The target was a DUF721 domain-containing protein from unclassified Acidobacteriota.

Target sequence: MVPIQHFAGSVLAELVRRQPASKERTSFAWSLAVGPALARVTTVELDQGVLAVRAKDRRWIPEIERARDVVLQKMQQLLGRDEVKKIKTRH

Starting nanobody, numbered sequentially along the chain: EVQLVESGGGLVQPGGSLTLSCAASGFSISDYDMAWYRQAPGKKRELVAYITAVDPTLYMKSVKGRFTISRDNAKNSVYLQMNSLRAEDTAVYYCAAINLERGIEYWGQGTLVTVSS

Structure prediction before any mutation:
Amino acid sequence: MVPIQHFAGSVLAELVRRQPASKERTSFAWSLAVGPALARVTTVELDQGVLAVRAKDRRWIPEIERARDVVLQKMQQLLGRDEVKKIKTRH
Amino acid sequence: EVQLVESGGGLVQPGGSLTLSCAASGFSISDYDMAWYRQAPGKKRELVAYITAVDPTLYMKSVKGRFTISRDNAKNSVYLQMNSLRAEDTAVYYCAAINLERGIEYWGQGTLVTVSS
């Protein structure tokens, strides 16, 4: 379900990184990284390098976990390598 | 047949406002990210404003605070409210539908905005 698109070197990633750090910027990057289906059923918060992902229902957690490494790479491409270090999931 | 049709462009004085509309047909915008791009004479087409399928938005720096992108999935339409227009906003504005796996999948034909005294 997670889109295969990569953001390394993209104009969109540069524009995202130029935005001030905020919950909206984090949510924008998350929607790009996971696509609309997962974004509709999750919320995210970023704190000190940890991206906390809350799923509306725990049945979505295995899909997020299967894609965890790809999604982390996308979030790092969109927000910056030092801004996101790991992803933690919960319901 | 899939189409994106922009409208609302025109001639406006500096400081003025315009609302651009983009009506989609032949597909539903509900699962697409949508964006406005613009192309000034002699320049490359550039992203102006982007709205995801789930609402978060992003703007280029020079338009942030002046332009607002919005979507109405029930009307299958995307809008760009442009306020405090400047001469440098003069361009052809294009609506785009983005599939995150395939990239920009559909473009409109564009609508001309001219900001001049």

All structures and binding outcomes described here were predicted by computation, and none was measured.

## Variant 1: V54Y/E101T

The binder's Val54, in CDR2, lay against target Ala39 and Arg40, and its Glu101, in CDR3, against target Pro3. V54Y/E101T was predicted to weaken binding. No reliable pose emerged, so neither mutation could be singled out.

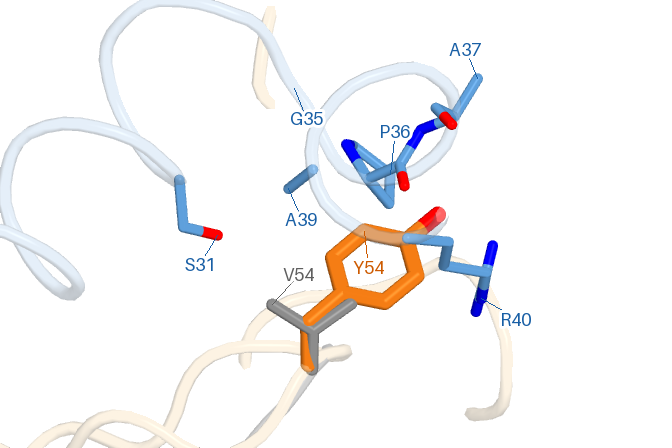
V54Y overlaid on the earlier pose near target Ala39 and Arg40, with the old side chain gray, the new one orange and target residues blue. Here and below, any dashes link polar atoms that lie close in one sampled model; some don't hold up in repeat predictions, and the text doesn't count them.

## Variant 2: T52N/L58M

In CDR2, Thr52 contacted target Phe28 and Ser31, and Leu58 contacted target Leu15, Val16 and Phe28. With T52N/L58M, the modelled complex seemed far more loosely bound. The binder could not be placed with confidence, perhaps because the fit around Phe28 was disturbed.

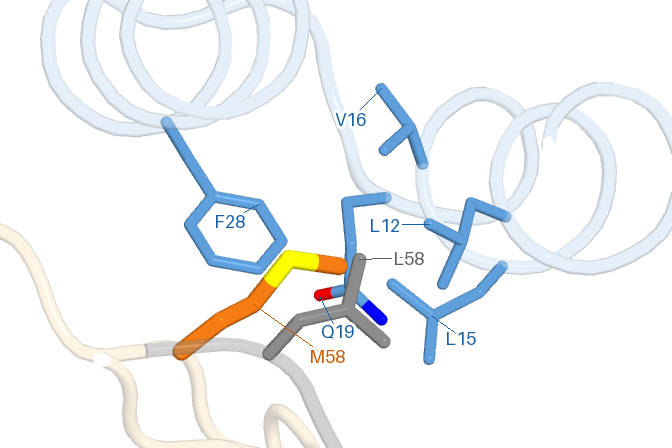
L58M beside target Leu15, Val16 and Phe28.

## Variant 3: P56L/G103N

Pro56 in CDR2 rested on target Ser27 and Phe28, while Gly103 in CDR3 had no stable contact. Introducing P56L/G103N improved predicted binding, and this variant became the baseline.

Leu56 kept proline's partners, and Asn103 grazed target His6. The pose shifted: binder Leu100 moved from target Leu32 to Pro36, binder Arg102 met Leu32, and binder Thr57 lost its hydrogen bonds to target Glu24. Both mutations altered backbone flexibility, so either may have let the loops settle differently.

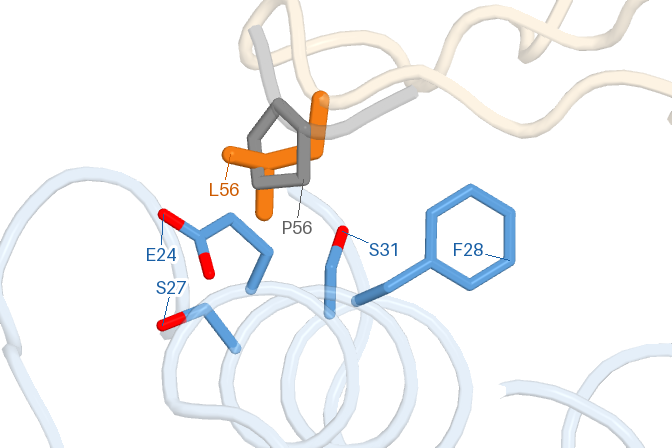
P56L beside target Ser27 and Phe28.

## Variant 4: S30E/D31P

CDR1 held target Arg40 through a backbone hydrogen bond from Ser30 and a salt bridge from Asp31. S30E/D31P weakened computed binding. Neither new residue made steady contact, and binder Thr52 lost target Ser31. Releasing Arg40 was the likely cost, with the neighbouring glutamate apparently unable to stand in for the aspartate.

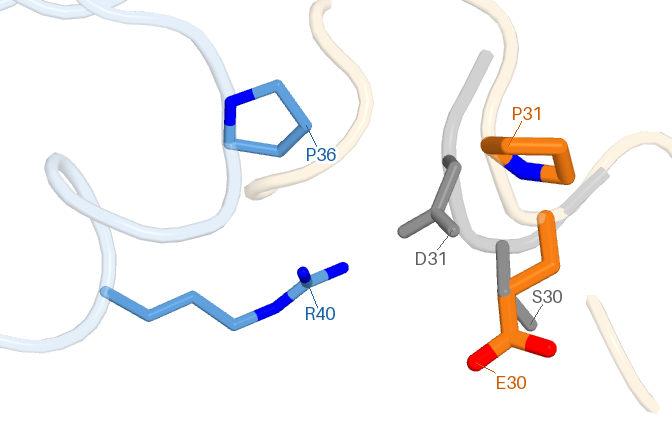
S30E/D31P near target Pro36 and Arg40.

## Variant 5: D55G

Asp55 in CDR2 had no consistent partner on the target. With D55G, the predicted complex seemed much more loosely bound. Gly55 had no partner either, so the contacts did not explain the loss.

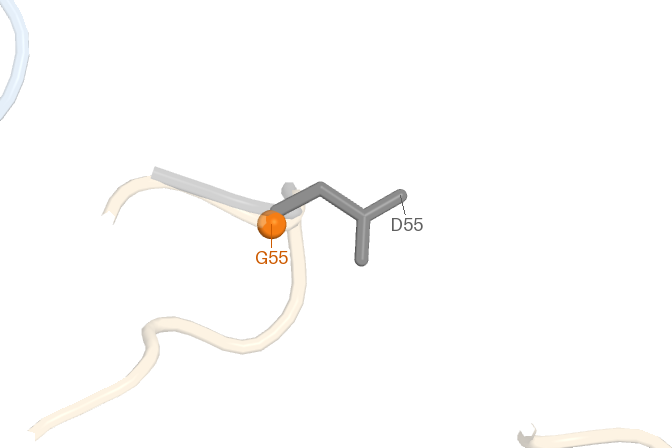
D55G, with no target residue close enough to draw.

## Variant 6: L56H

The binder's Leu56 lay against target Ser27 and Phe28. Introducing L56H brought a decline in predicted binding. His56 retained both contacts and added hydrogen bonds to target Ser31 and the Ser27 backbone. These may not have repaid the cost of stripping water from a polar ring.

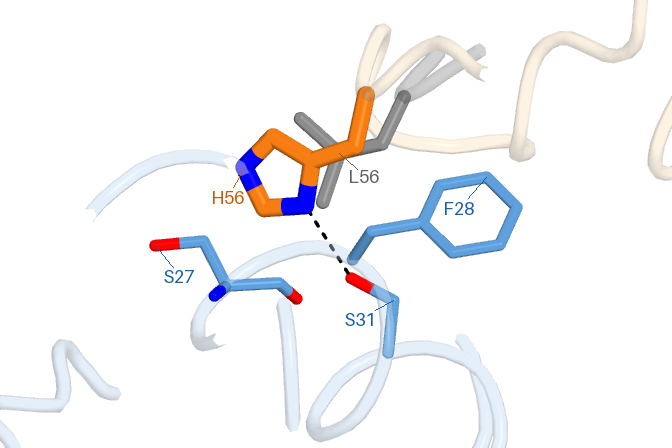
L56H beside target Ser27, Phe28 and Ser31.

## Variant 7: N103S

Asn103 in CDR3 only brushed target His6. N103S left predicted binding about as it was and was not retained. Ser103 lightly touched target His6 and Phe7, suggesting that either small polar residue suited this marginal position.

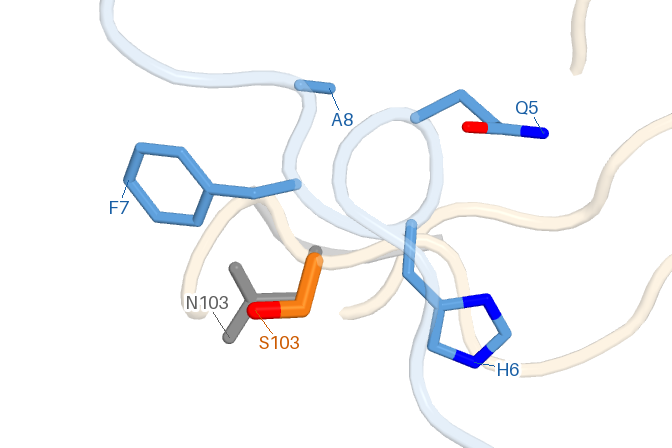
N103S near target His6 and Phe7.

## Variant 8: E101I

In the baseline, the binder's Glu101 had no lasting target contact. With E101I, the modelled complex seemed more tightly bound, and the mutation was carried forward.

Ile101 packed against target Val34 and Gly35. Binder Leu100 returned from target Pro36 to Leu32, which binder Arg102 left. The branched hydrocarbon probably covered a nonpolar patch where a carboxylate would have been costly to bury.

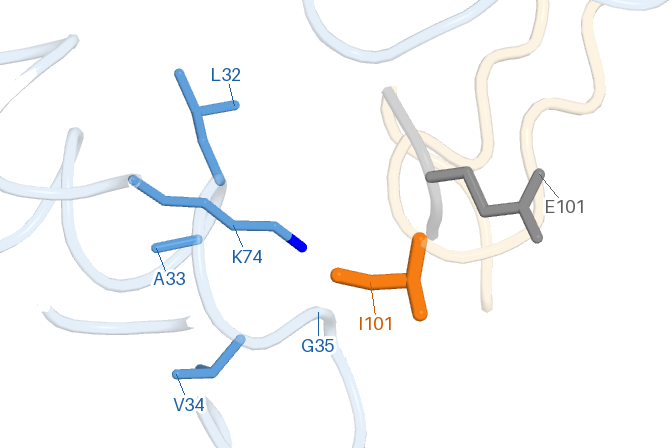
E101I near target Val34 and Gly35, with the old binder overlaid on the new pose.

## Variant 9: S30H/I101Y

The backbone of binder Ser30 hydrogen-bonded to target Arg40, and binder Ile101 covered target Val34 and Gly35. Introducing S30H/I101Y produced no clear shift in predicted binding, so the baseline stood.

His30 kept the bond and also leaned on Arg40, whereas Tyr101 merely skimmed target Phe7. In the shifted pose, binder Lys64 and Arg102 hydrogen-bonded to target Gln19 and the Leu32 backbone, respectively. Binder Leu100 traded target Leu32 for Pro36, and binder Asn103 lost target His6. Gains and losses may have cancelled.

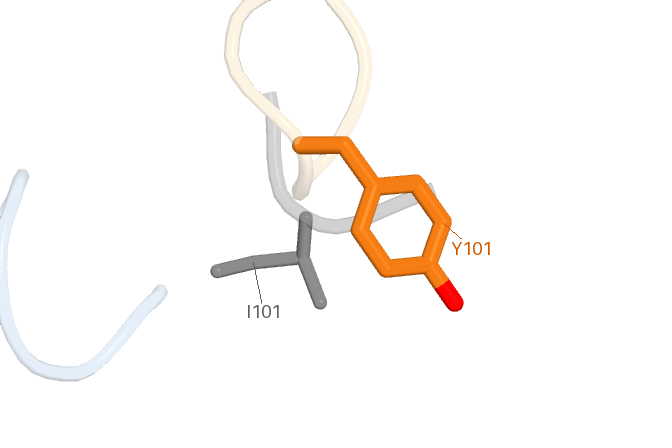
I101Y, with the old binder overlaid on the new pose and no target residue near enough to draw.

## Variant 10: D55G/N99D

Neither Asp55 in CDR2 nor Asn99 in CDR3 steadily touched the target. D55G/N99D strengthened predicted binding, and both mutations entered the baseline.

The new residues also lacked stable contacts, and binder Asn103 eased away from target His6, leaving the gain unexplained. D55G alone had fared badly, so its effect may have depended on Asp99 or on the intervening E101I. N99D was not tested alone.

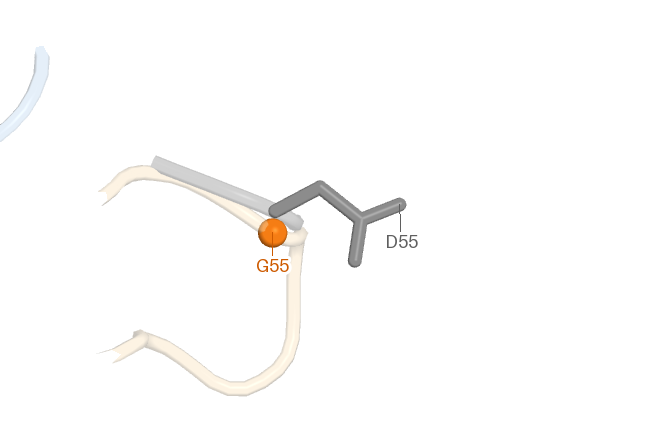
D55G, with no target residue within drawing distance.

## Variant 11: T57V/L58V

In CDR2, Thr57 grazed target Phe28, while Leu58 sat among target Leu15, Val16, Gln19 and Phe28. With T57V/L58V, the computed complex seemed more loosely bound. Val57 still grazed Phe28, but Val58 no longer reached Val16. The shorter side chain plausibly underfilled this site, although T57V may have contributed.

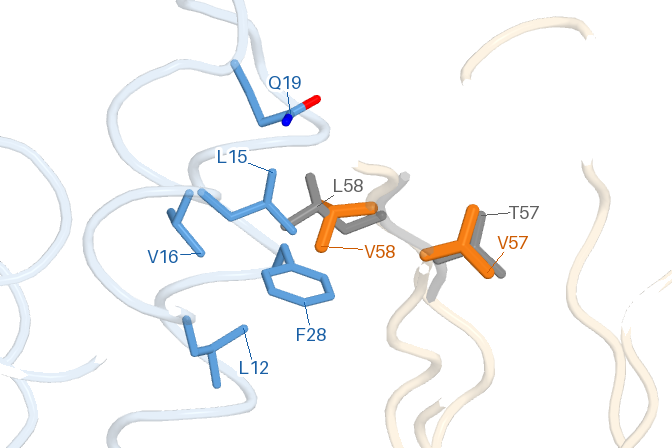
T57V/L58V near target Leu15, Val16, Gln19 and Phe28.

## Variant 12: T52V/L58A

The binder's Thr52 met target Phe28 and Ser31, and its Leu58 bridged target Leu15, Val16, Gln19 and Phe28. Introducing T52V/L58A caused a steep decline in predicted binding. No dependable pose remained. Losing the threonine hydroxyl, most of the leucine side chain, or both could have been responsible.

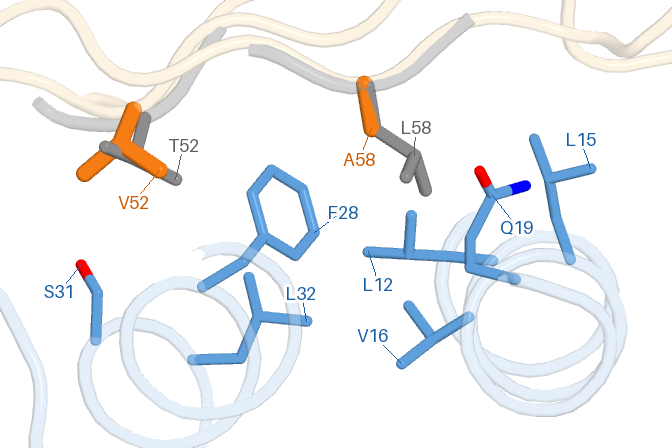
T52V/L58A overlaid on the earlier pose near target Leu15, Phe28 and Ser31.

## Variant 13: I101E/N103E

In CDR3, Ile101 rested on target Val34 and Gly35, and Asn103 scarcely reached target His6. I101E/N103E was predicted to weaken binding greatly. The binding geometry became uncertain, possibly because the loop lost nonpolar packing while gaining negative charges near its own Asp99 and Glu105.

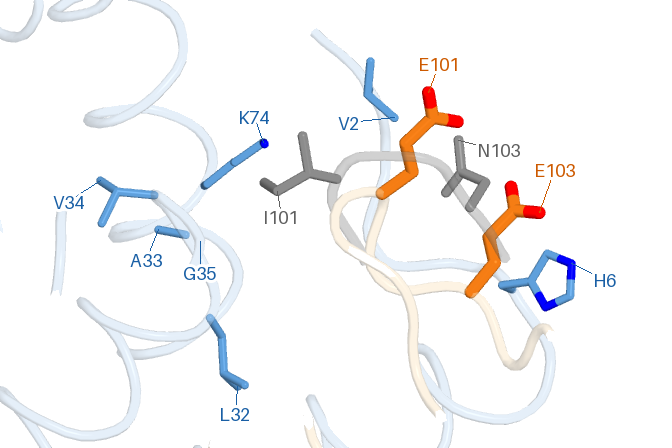
I101E/N103E overlaid on the earlier pose near target His6, Val34 and Gly35.

## Variant 14: Y50L/L58S

Tyr50 in CDR2 spanned target Leu12, Phe28 and Leu32, sharing Phe28 with binder Leu58. With Y50L/L58S, the modelled complex seemed far more loosely bound. New contacts could not be reliably assigned, but two smaller side chains, one polar, probably covered this hydrophobic surface poorly.

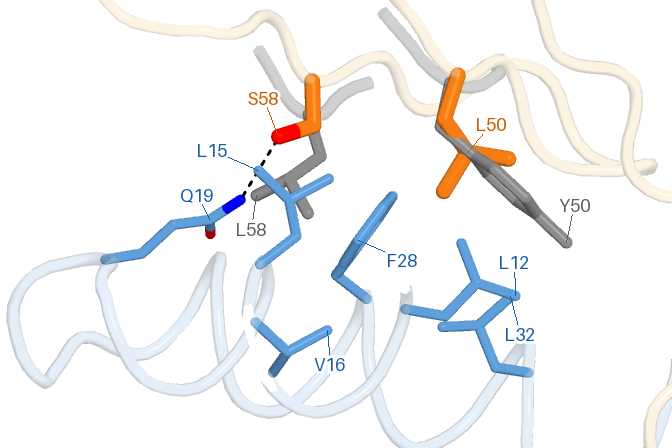
Y50L/L58S near target Leu12, Leu15, Phe28 and Leu32.

## Variant 15: I101E

The binder's Ile101 contacted target Val34 and Gly35. Introducing the reversion I101E lowered predicted binding. Glu101 touched both only faintly, supporting the inference that this patch favored nonpolar packing. The loss was smaller than with I101E/N103E, suggesting that N103E had added its own cost there.

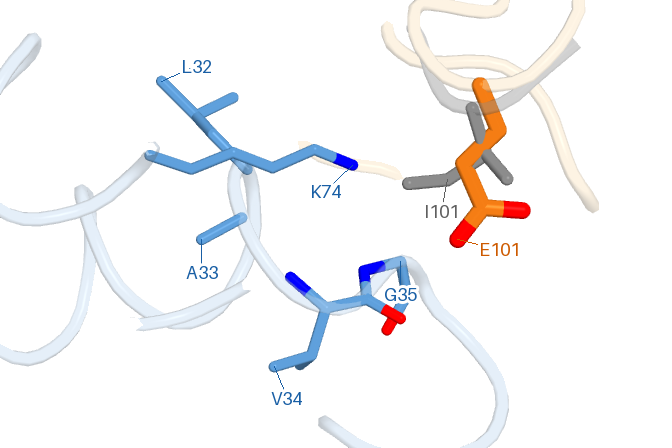
I101E beside target Val34 and Gly35.

## Variant 16: L58P/L100D

Leu58 in CDR2 nestled against target Leu15, Val16, Gln19 and Phe28, and Leu100 in CDR3 against target Leu32. L58P/L100D sharply weakened computed binding. No trustworthy pose was found. Proline may have distorted the backbone, and aspartate may have been poorly tolerated beside Leu32.

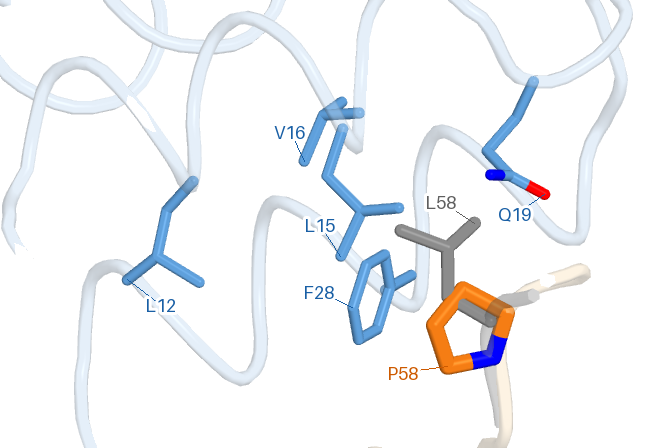
L58P near target Leu15, Val16 and Phe28.

## Variant 17: Y50I

The binder's Tyr50 lay across target Leu12, Phe28 and Leu32. With Y50I, the predicted complex seemed much more loosely bound.

Ile50 kept Leu12 and Phe28 but lost Leu32, which binder Asp33 now touched. New backbone hydrogen bonds, from binder Leu100 to target Lys74 and binder Asn103 to target His6, did not compensate. Hydrophobicity alone thus appeared insufficient without the reach of the tyrosine ring.

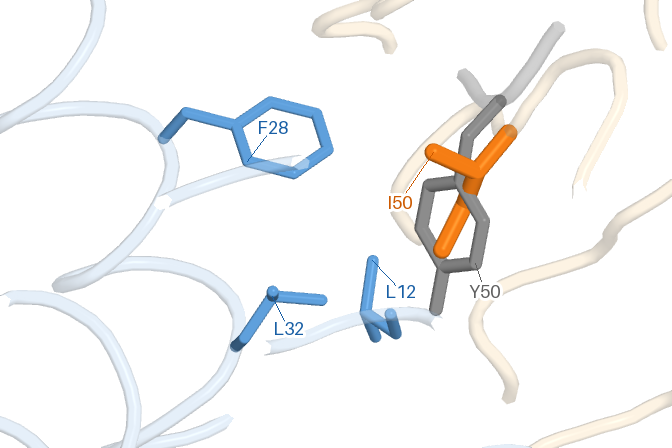
Y50I beside target Leu12, Phe28 and Leu32.

## The resulting design

The best design carried D55G/P56L/N99D/E101I/G103N and was predicted to bind far better than the starting nanobody.

Final sequence: EVQLVESGGGLVQPGGSLTLSCAASGFSISDYDMAWYRQAPGKKRELVAYITAVGLTLYMKSVKGRFTISRDNAKNSVYLQMNSLRAEDTAVYYCAAIDLIRNIEYWGQGTLVTVSS

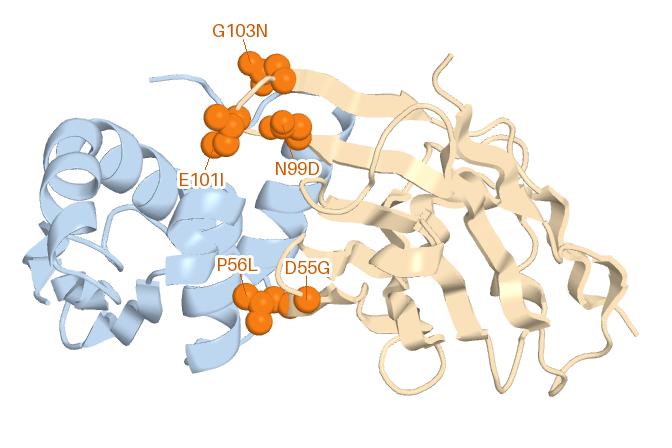
The final complex, with the target pale blue, the binder pale orange and side chains that differ from the start as orange spheres.

The predictions favored a binder that covered the target's hydrophobic helical surface at Leu12, Leu15, Val16, Phe28 and Leu32. Single mutations supported an aromatic tyrosine at binder position 50, leucine over histidine at 56, and isoleucine over glutamate at 101, facing target Val34 and Gly35. Paired mutations suggested, less directly, keeping leucines at 58 and 100, the compact Thr52 and Val54, and an acidic Asp31 opposite target Arg40.

Untested contacts completed the modelled interface. The binder's Tyr37, Arg45, Ile98, Glu105 and Trp107 engaged the target stretch from His6 to Ala8, its Leu47 met target Leu12 and Leu15, and its Ala53 met target Pro36.

The predictions disfavored shrinking the central hydrophobic side chains, placing charge against nonpolar patches and giving up the hold on Arg40. Extra hydrogen bonds did not reliably make up for replacing a well-fitted nonpolar or aromatic residue.